Researcher: The target is an OmpR/PhoB-type domain-containing protein from Actinoplanes: MPNVVIMSRYRVLGPVRITGKPAAPCPPKARELLALLVLNANRPVPYSAITCELWAGDPPPSARANVRTYAAGLRQAGARVTATGDGYWLATDPHDVDLVRFRAAVARGRALRDAGDRMAAVATFRAAAAMWRGQALGDIPVGMLLRPWQAALDRERVILTEELAALLDRAPLVLS

The starting design is a 78-residue minibinder: SEKERKKRKEVKRLLLMAKVAFEFFLMRLGDYKKLVSDRKNAKGVERHEIDSTLEITVGYRINTIENLIEAIKVALSN

Predicted complex (target, then binder):
Amino acid sequence: MPNVVIMSRYRVLGPVRITGKPAAPCPPKARELLALLVLNANRPVPYSAITCELWAGDPPPSARANVRTYAAGLRQAGARVTATGDGYWLATDPHDVDLVRFRAAVARGRALRDAGDRMAAVATFRAAAAMWRGQALGDIPVGMLLRPWQAALDRERVILTEELAALLDRAPLVLS
Amino acid sequence: SEKERKKRKEVKRLLLMAKVAFEFFLMRLGDYKKLVSDRKNAKGVERHEIDSTLEITVGYRINTIENLIEAIKVALSN
Repeated sequence: MPNVVIMSRYRVLGPVRITGKPAAPCPPKARELLALLVLNANRPVPYSAITCELWAGDPPPSARANVRTYAAGLRQAGARVTATGDGYWLATDPHDVDLVRFRAAVARGRALRDAGDRMAAVATFRAAAAMWRGQALGDIPVGMLLRPWQAALDRERVILTEELAALLDRAPLVLS
Repeated sequence: SEKERKKRKEVKRLLLMAKVAFEFFLMRLGDYKKLVSDRKNAKGVERHEIDSTLEITVGYRINTIENLIEAIKVALSN
């Protein structure tokens, strides 16, 4: 039971969450920071990018302290966030991110389809679709950097839905 | 004038945002080049993962930069 036993720690295919710890609710700006770091996992995100995302390039005088507070709250919620010289980064195994697992599942389903294993492809696509819990990044404000990614993620869901429907329209196997 | 000052402030803000978007693209440029190279002989799952990354993620980063450049051009034309 791999997915049930080892759930994605970071979830972005819907409300933005850290799994496995009943965190005090991180405020939406802290979860916006989390999404930016998760979508750039294992690479530093400079402070300038954080301020552009959170405050559209017009940060308050307290922005550096605010970001430090958000990062601390994310750590308390279980995120492996590290301050670096001029920014922050999130260290994670790729399959701790639901998006990475989703893309891997879609790629597996496409390969099964191409190999002619239609039943396995349908099952794999259905499992991928089930990873979604609503609009990508659906409960946070999205700024200039995240908004195009939110649109791209939501489009990936639509494409999967269309590919699954196409497979089902090809004379589905009868299960009575 | 006050209108001119607000215009200059908005252009400066857009330039900062474009610089940030471009820096994010450059941060990943080596990865994108490797994906293009790896795609040439990729099959099955690997091929589909590369195609998804190139088509959607790379395209949206570029579109963000292009949209900011267009917004700057419009702001300067006013």

Where does it sit?

Modeller: Its first helix lies along target Pro46, Ala49, Cys52, Met144 and Leu145, with Arg43 at one end and the Ala56–Gly57 loop at the other. Its second helix meets two helical stretches of the target, Arg103 to Asp114 and Pro148 to Glu156. Every structure and binding outcome here is a model's prediction, not a measurement.

Researcher: What happens to binding with p.Met17Arg in the binder's first helix?

Modeller: It likely drops sharply. Met17 rests against target Met144, and with arginine the model cannot place the binder confidently. A charge may be unwelcome beside that greasy side chain.

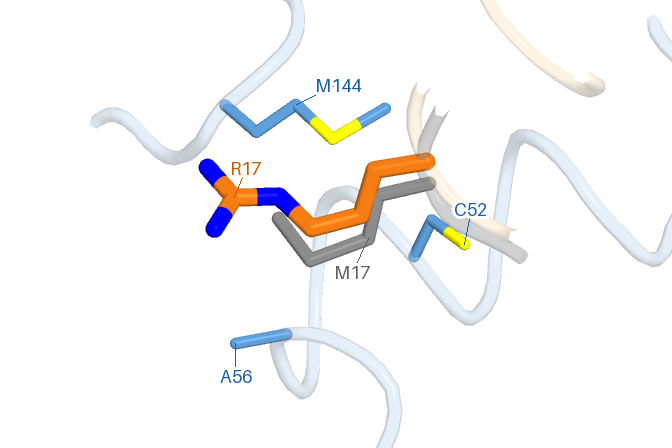
p.Met17Arg near target Cys52, Ala56 and Met144, with the old side chain gray, the new one orange and target residues blue. Throughout, dashed lines are the polar contacts of just the one model drawn; the text counts only contacts that most of the models share.

Researcher: Should I expect p.Ile56Val, in the second helix, to leave binding intact or change it?

Modeller: Leave it intact, by the prediction. Isoleucine touches target Ala152 and Glu156, while the shorter valine keeps only Glu156, so the Ala152 contact seems dispensable. The starting sequence remains the working design.

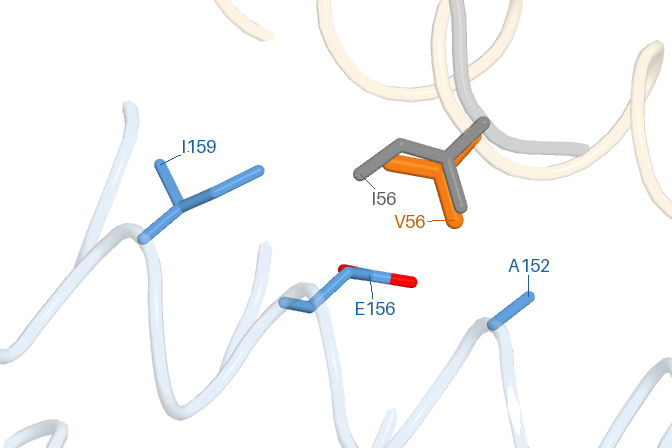
p.Ile56Val with target Ala152, Glu156 and Ile159.

Researcher: Would p.Glu23Phe hurt how this binder sticks?

Modeller: Yes, it's predicted to hurt. The first-helix glutamate only grazes target Ser48, and phenylalanine reaches Pro46. However, the second helix loses contacts with target Ala152, Arg103 and Trp149, so the ring may shift the binder's seating.

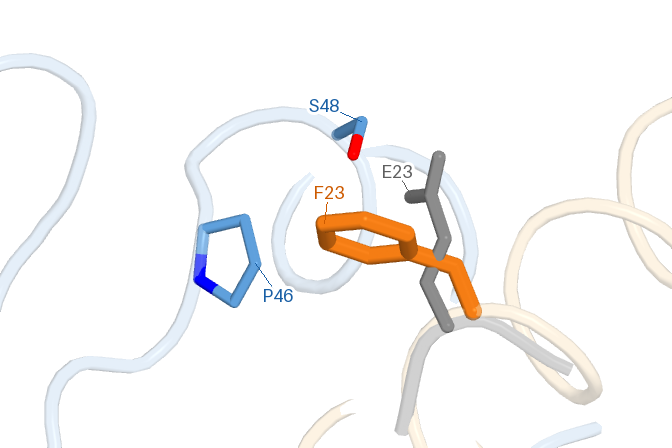
p.Glu23Phe with target Pro46 and Ser48.

Researcher: What does p.Tyr60Arg do to binding?

Modeller: It likely goes down. From the second helix, the tyrosine covers target Pro148, Ala151 and Ala152, whereas arginine keeps only Ala152. A flat ring probably suits this nonpolar patch better than a flexible, charged chain.

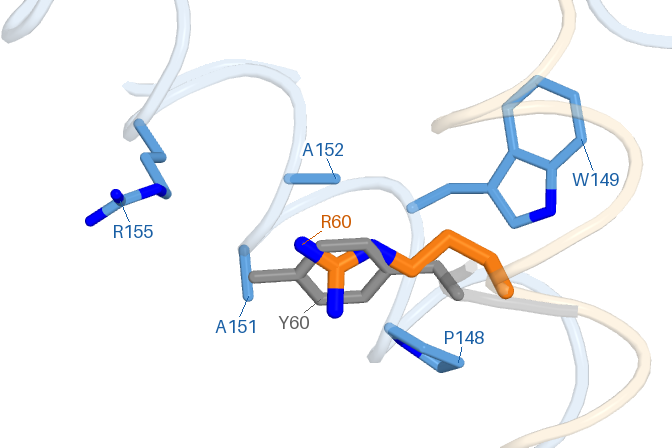
p.Tyr60Arg with target Pro148, Ala151 and Ala152.

Researcher: Should I expect a change from p.Val20Thr?

Modeller: No, predicted binding holds. Valine sits mid-helix among target Ser48, Ala49, Cys52 and Leu145. Threonine retains Ala49 and Cys52, and its similar branched shape may be why the hydroxyl is tolerated. The working design keeps valine.

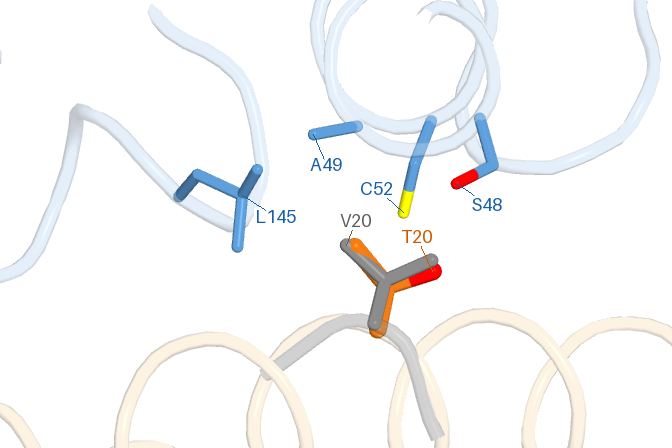
p.Val20Thr with target Ser48, Ala49, Cys52 and Leu145.

Researcher: Would p.Met17Val hurt?

Modeller: No, likely no real effect. Valine preserves methionine's contact with target Met144 and adds Cys52, though binder Leu16 loses Cys52. A smaller nonpolar residue seems adequate in this setting, but methionine stays.

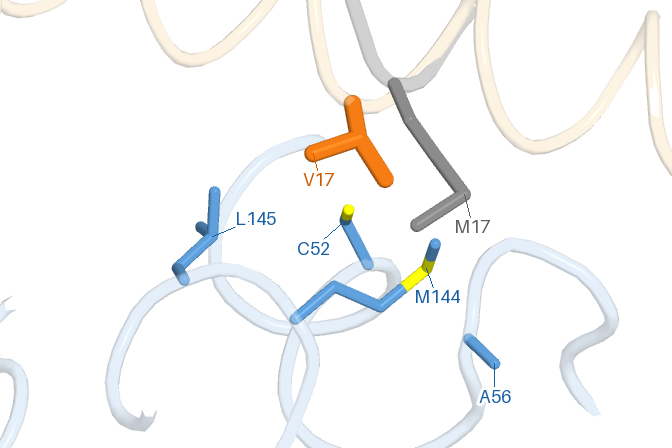
p.Met17Val with target Cys52 and Met144.

Researcher: What happens to binding in the p.Ile56Glu variant?

Modeller: It likely stays put. Glutamate trades isoleucine's packing against target Ala152 and Glu156 for a salt bridge with Arg103 and a hydrogen bond to Trp149. Binder Thr57 loses its own bond to Arg103. The gains and losses may cancel, and the substitution isn't kept.

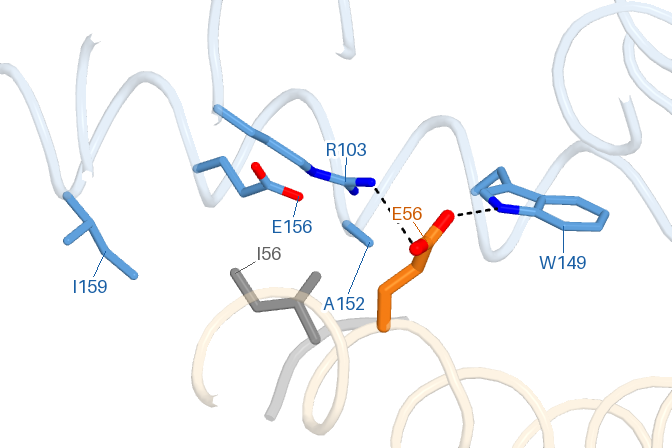
p.Ile56Glu with target Arg103, Trp149, Ala152 and Glu156.

Researcher: Should I expect p.Leu16Tyr, in the first helix, to leave binding intact or change it?

Modeller: Change it, much for the better, in the prediction. Leucine touches target Cys52 and Gly57, and tyrosine only Cys52. Meanwhile binder Met17 gains target Gly57, and binder Met27 gains target Pro46. The ring may reseat the helix, though these contacts don't fully explain so large a gain. Tyr16 enters the working design.

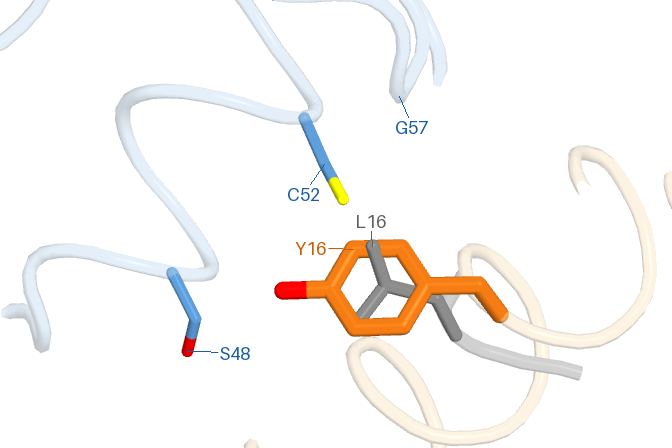
p.Leu16Tyr with target Ser48, Cys52 and Gly57.

Researcher: Would p.His48Ser hurt that design?

Modeller: Yes, it's predicted to hurt badly. This second-helix histidine lies against target Ala107, Arg110 and Ala111 and hydrogen-bonds to Asp114. Serine makes no lasting contact, presumably being too short to do either job.

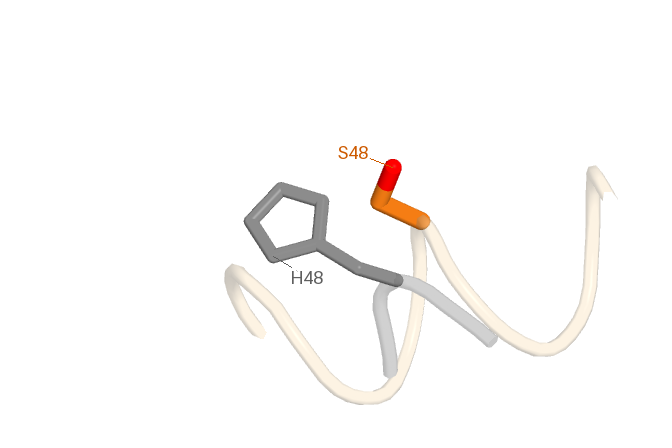
p.His48Ser, with the old binder laid onto the new pose and no target residue close enough to draw.

Researcher: What happens with p.Met17Arg now that Tyr16 is present?

Modeller: Binding likely falls steeply. Methionine now spans target Ala56, Gly57 and Met144, and arginine holds only Met144. As before, a charged group seems a poor match for this largely nonpolar spot.

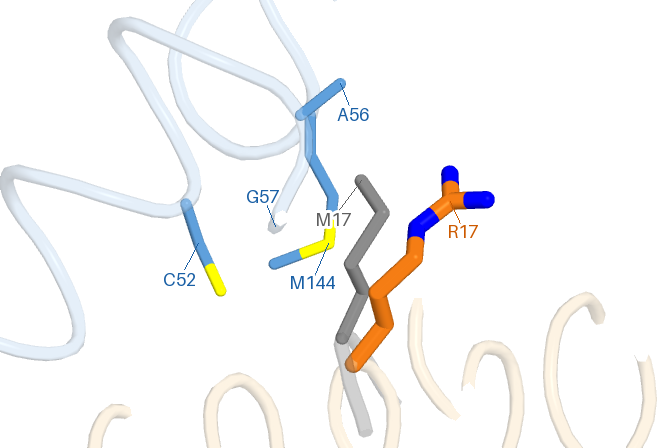
p.Met17Arg with target Ala56, Gly57 and Met144.

Researcher: Should I expect p.Thr64Leu, in the second helix, to change binding?

Modeller: Yes, for the worse, the model says. Threonine merely brushes target Met144, Leu145 and Pro148, while leucine settles against Met144 and Pro148. That looks like better packing, so the contacts don't explain the decline.

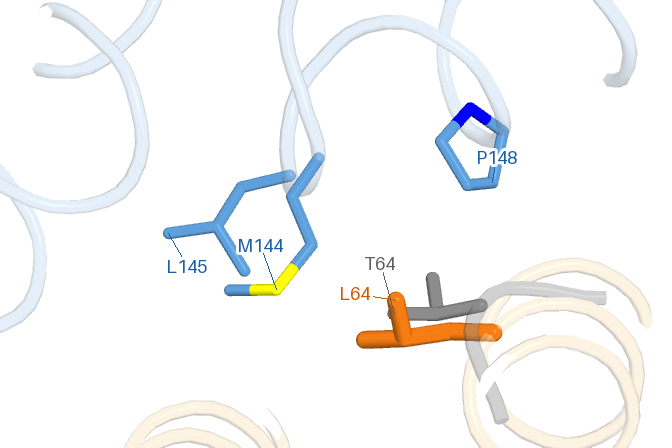
p.Thr64Leu with target Met144, Leu145 and Pro148.

Researcher: Would p.Arg13Val hurt?

Modeller: Yes, weaker binding is expected. This first-helix arginine hydrogen-bonds to the backbone of target Ala56 and touches Gly57. Valine keeps Gly57 but has no side-chain donor for that bond, and binder Met17 also loses Gly57. The arginine probably helps pin this loop.

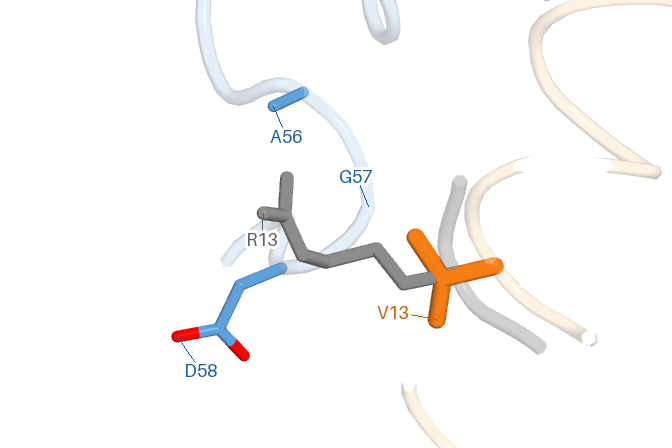
p.Arg13Val with target Ala56, Gly57 and Asp58.

Researcher: What happens to binding with p.His48Met?

Modeller: It likely goes far down. Methionine only skims target Ala107, Ala111 and Asp114, and histidine's hydrogen bond is gone. Length alone apparently cannot replace a ring that both packs and donates a bond.

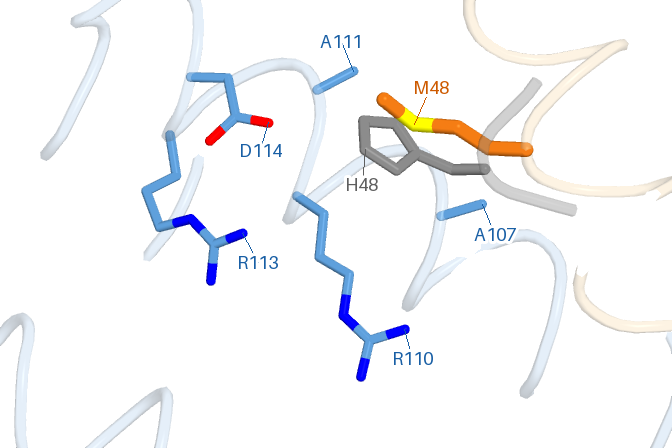
p.His48Met with target Ala107, Arg110, Ala111 and Asp114.

Researcher: Should I expect binding to stay intact with p.Phe24Val?

Modeller: No, it's predicted to weaken. The ring reaches from the first helix to target Asn40, Val45, Pro46, Ala49 and Leu145. Valine just grazes Ala49, probably leaving a mostly hydrophobic pocket unfilled.

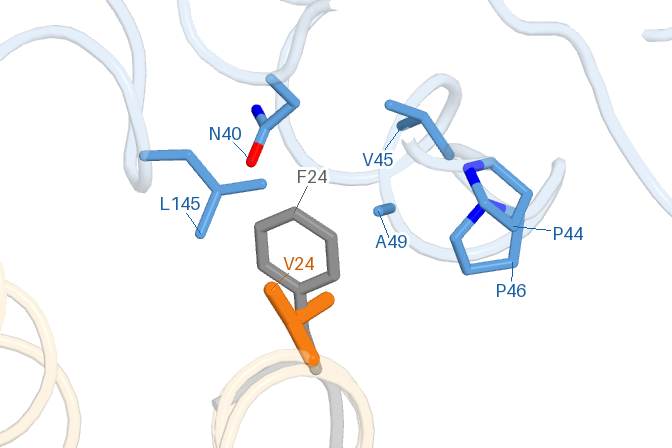
p.Phe24Val with target Asn40, Val45, Pro46, Ala49 and Leu145.

Researcher: Would p.His48Asp hurt?

Modeller: Yes, severely, by the prediction. Aspartate keeps none of histidine's contacts with target Ala107, Arg110, Ala111 or Asp114. It is short, and Asp114 may repel it, although the uncharged replacements show that a large loss needs no repulsion.

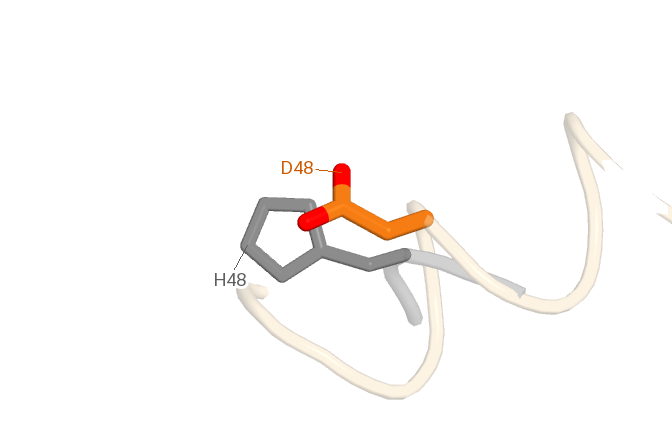
p.His48Asp, with the old binder laid onto the new pose and no target residue near enough to draw.

Researcher: What happens with p.Met17Val alongside Tyr16?

Modeller: Binding likely drops sharply. Valine retains target Met144 but misses Ala56 and Gly57. The same substitution is neutral beside Leu16, which suggests that Tyr16 makes the design depend on methionine's reach to the loop. Tolerance in one background need not carry into another.

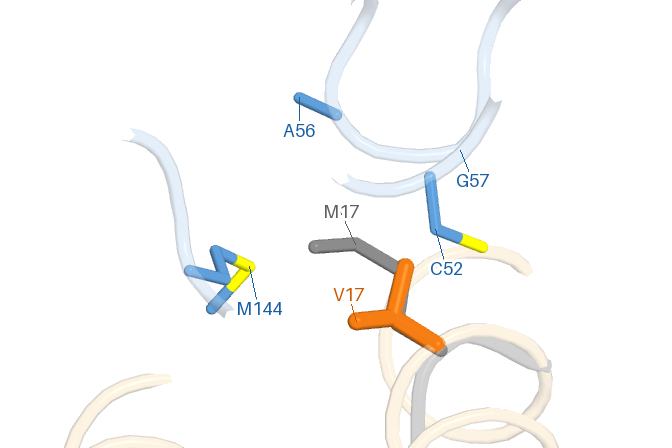
p.Met17Val with target Ala56, Gly57 and Met144.

Researcher: Should I expect p.Gly59Ser, in the second helix, to leave binding intact or change it?

Modeller: Change it for the better, as modelled. Glycine has no lasting contact, whereas serine hydrogen-bonds to target Arg155, and binder Met17 picks up target Cys52. The new bond plausibly helps, and replacing glycine may also steady the helix. Ser59 joins Tyr16 in the working design.

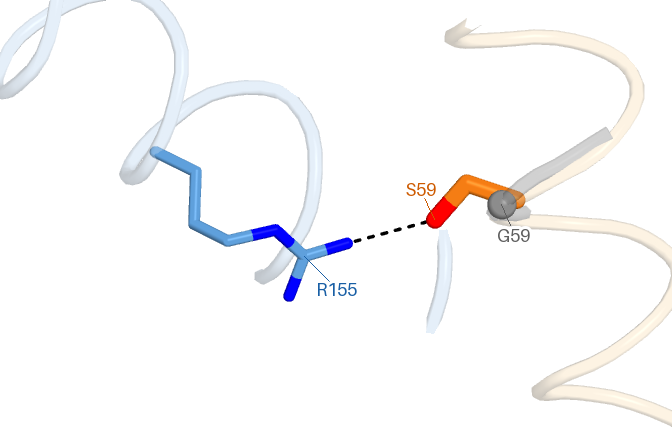
p.Gly59Ser with target Arg155.

Researcher: With Ser59 in place, would p.His48Asp hurt?

Modeller: Yes, it's again predicted to hurt badly. Histidine's packing and its bond to target Asp114 vanish, and the first helix also loses contacts with target Cys52, Asn40 and Leu145. Ser59 doesn't appear to compensate, so His48 stays.

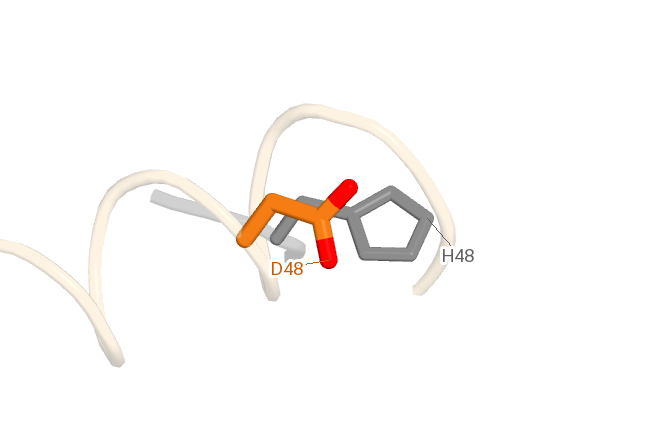
p.His48Asp in the Ser59 design, with the old binder laid onto the new pose and no target residue close enough to draw.

Researcher: Which design comes out best overall?

Modeller: The one carrying p.Leu16Tyr + p.Gly59Ser, which has a confidently modelled interface and far better predicted binding than the start: SEKERKKRKEVKRLLYMAKVAFEFFLMRLGDYKKLVSDRKNAKGVERHEIDSTLEITVSYRINTIENLIEAIKVALSN

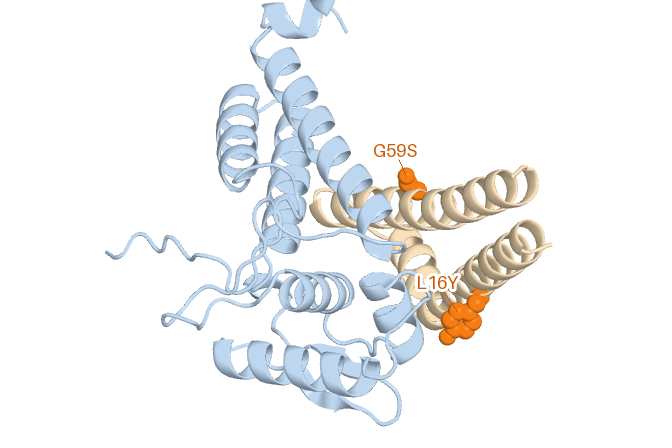
The final complex, with the target pale blue, the binder pale orange and the side chains that differ from the start as orange spheres.

Researcher: So what does this target want from a binder?

Modeller: On the binder's first helix, the predictions favor Tyr16 against target Cys52, paired with the long, nonpolar Met17 reaching target Ala56, Gly57 and Met144. They also favor a large ring at 24, by target Pro46 and Leu145, and arginine at 13 to bond with the loop backbone.

On the second helix, they favor histidine at 48 to pack and bond with target Asp114, tyrosine at 60 over target Pro148, and serine at 59 facing target Arg155. Position 20 accepts threonine and position 56 accepts valine or glutamate, at least in the starting background.

They argue against replacing His48 with serine, methionine or aspartate, putting arginine at 17 or 60, and shrinking 13 or 24 to valine, or 17 once Tyr16 is present. Phenylalanine at 23 and leucine at 64 are best avoided too: both make new contacts, yet both lower predicted binding.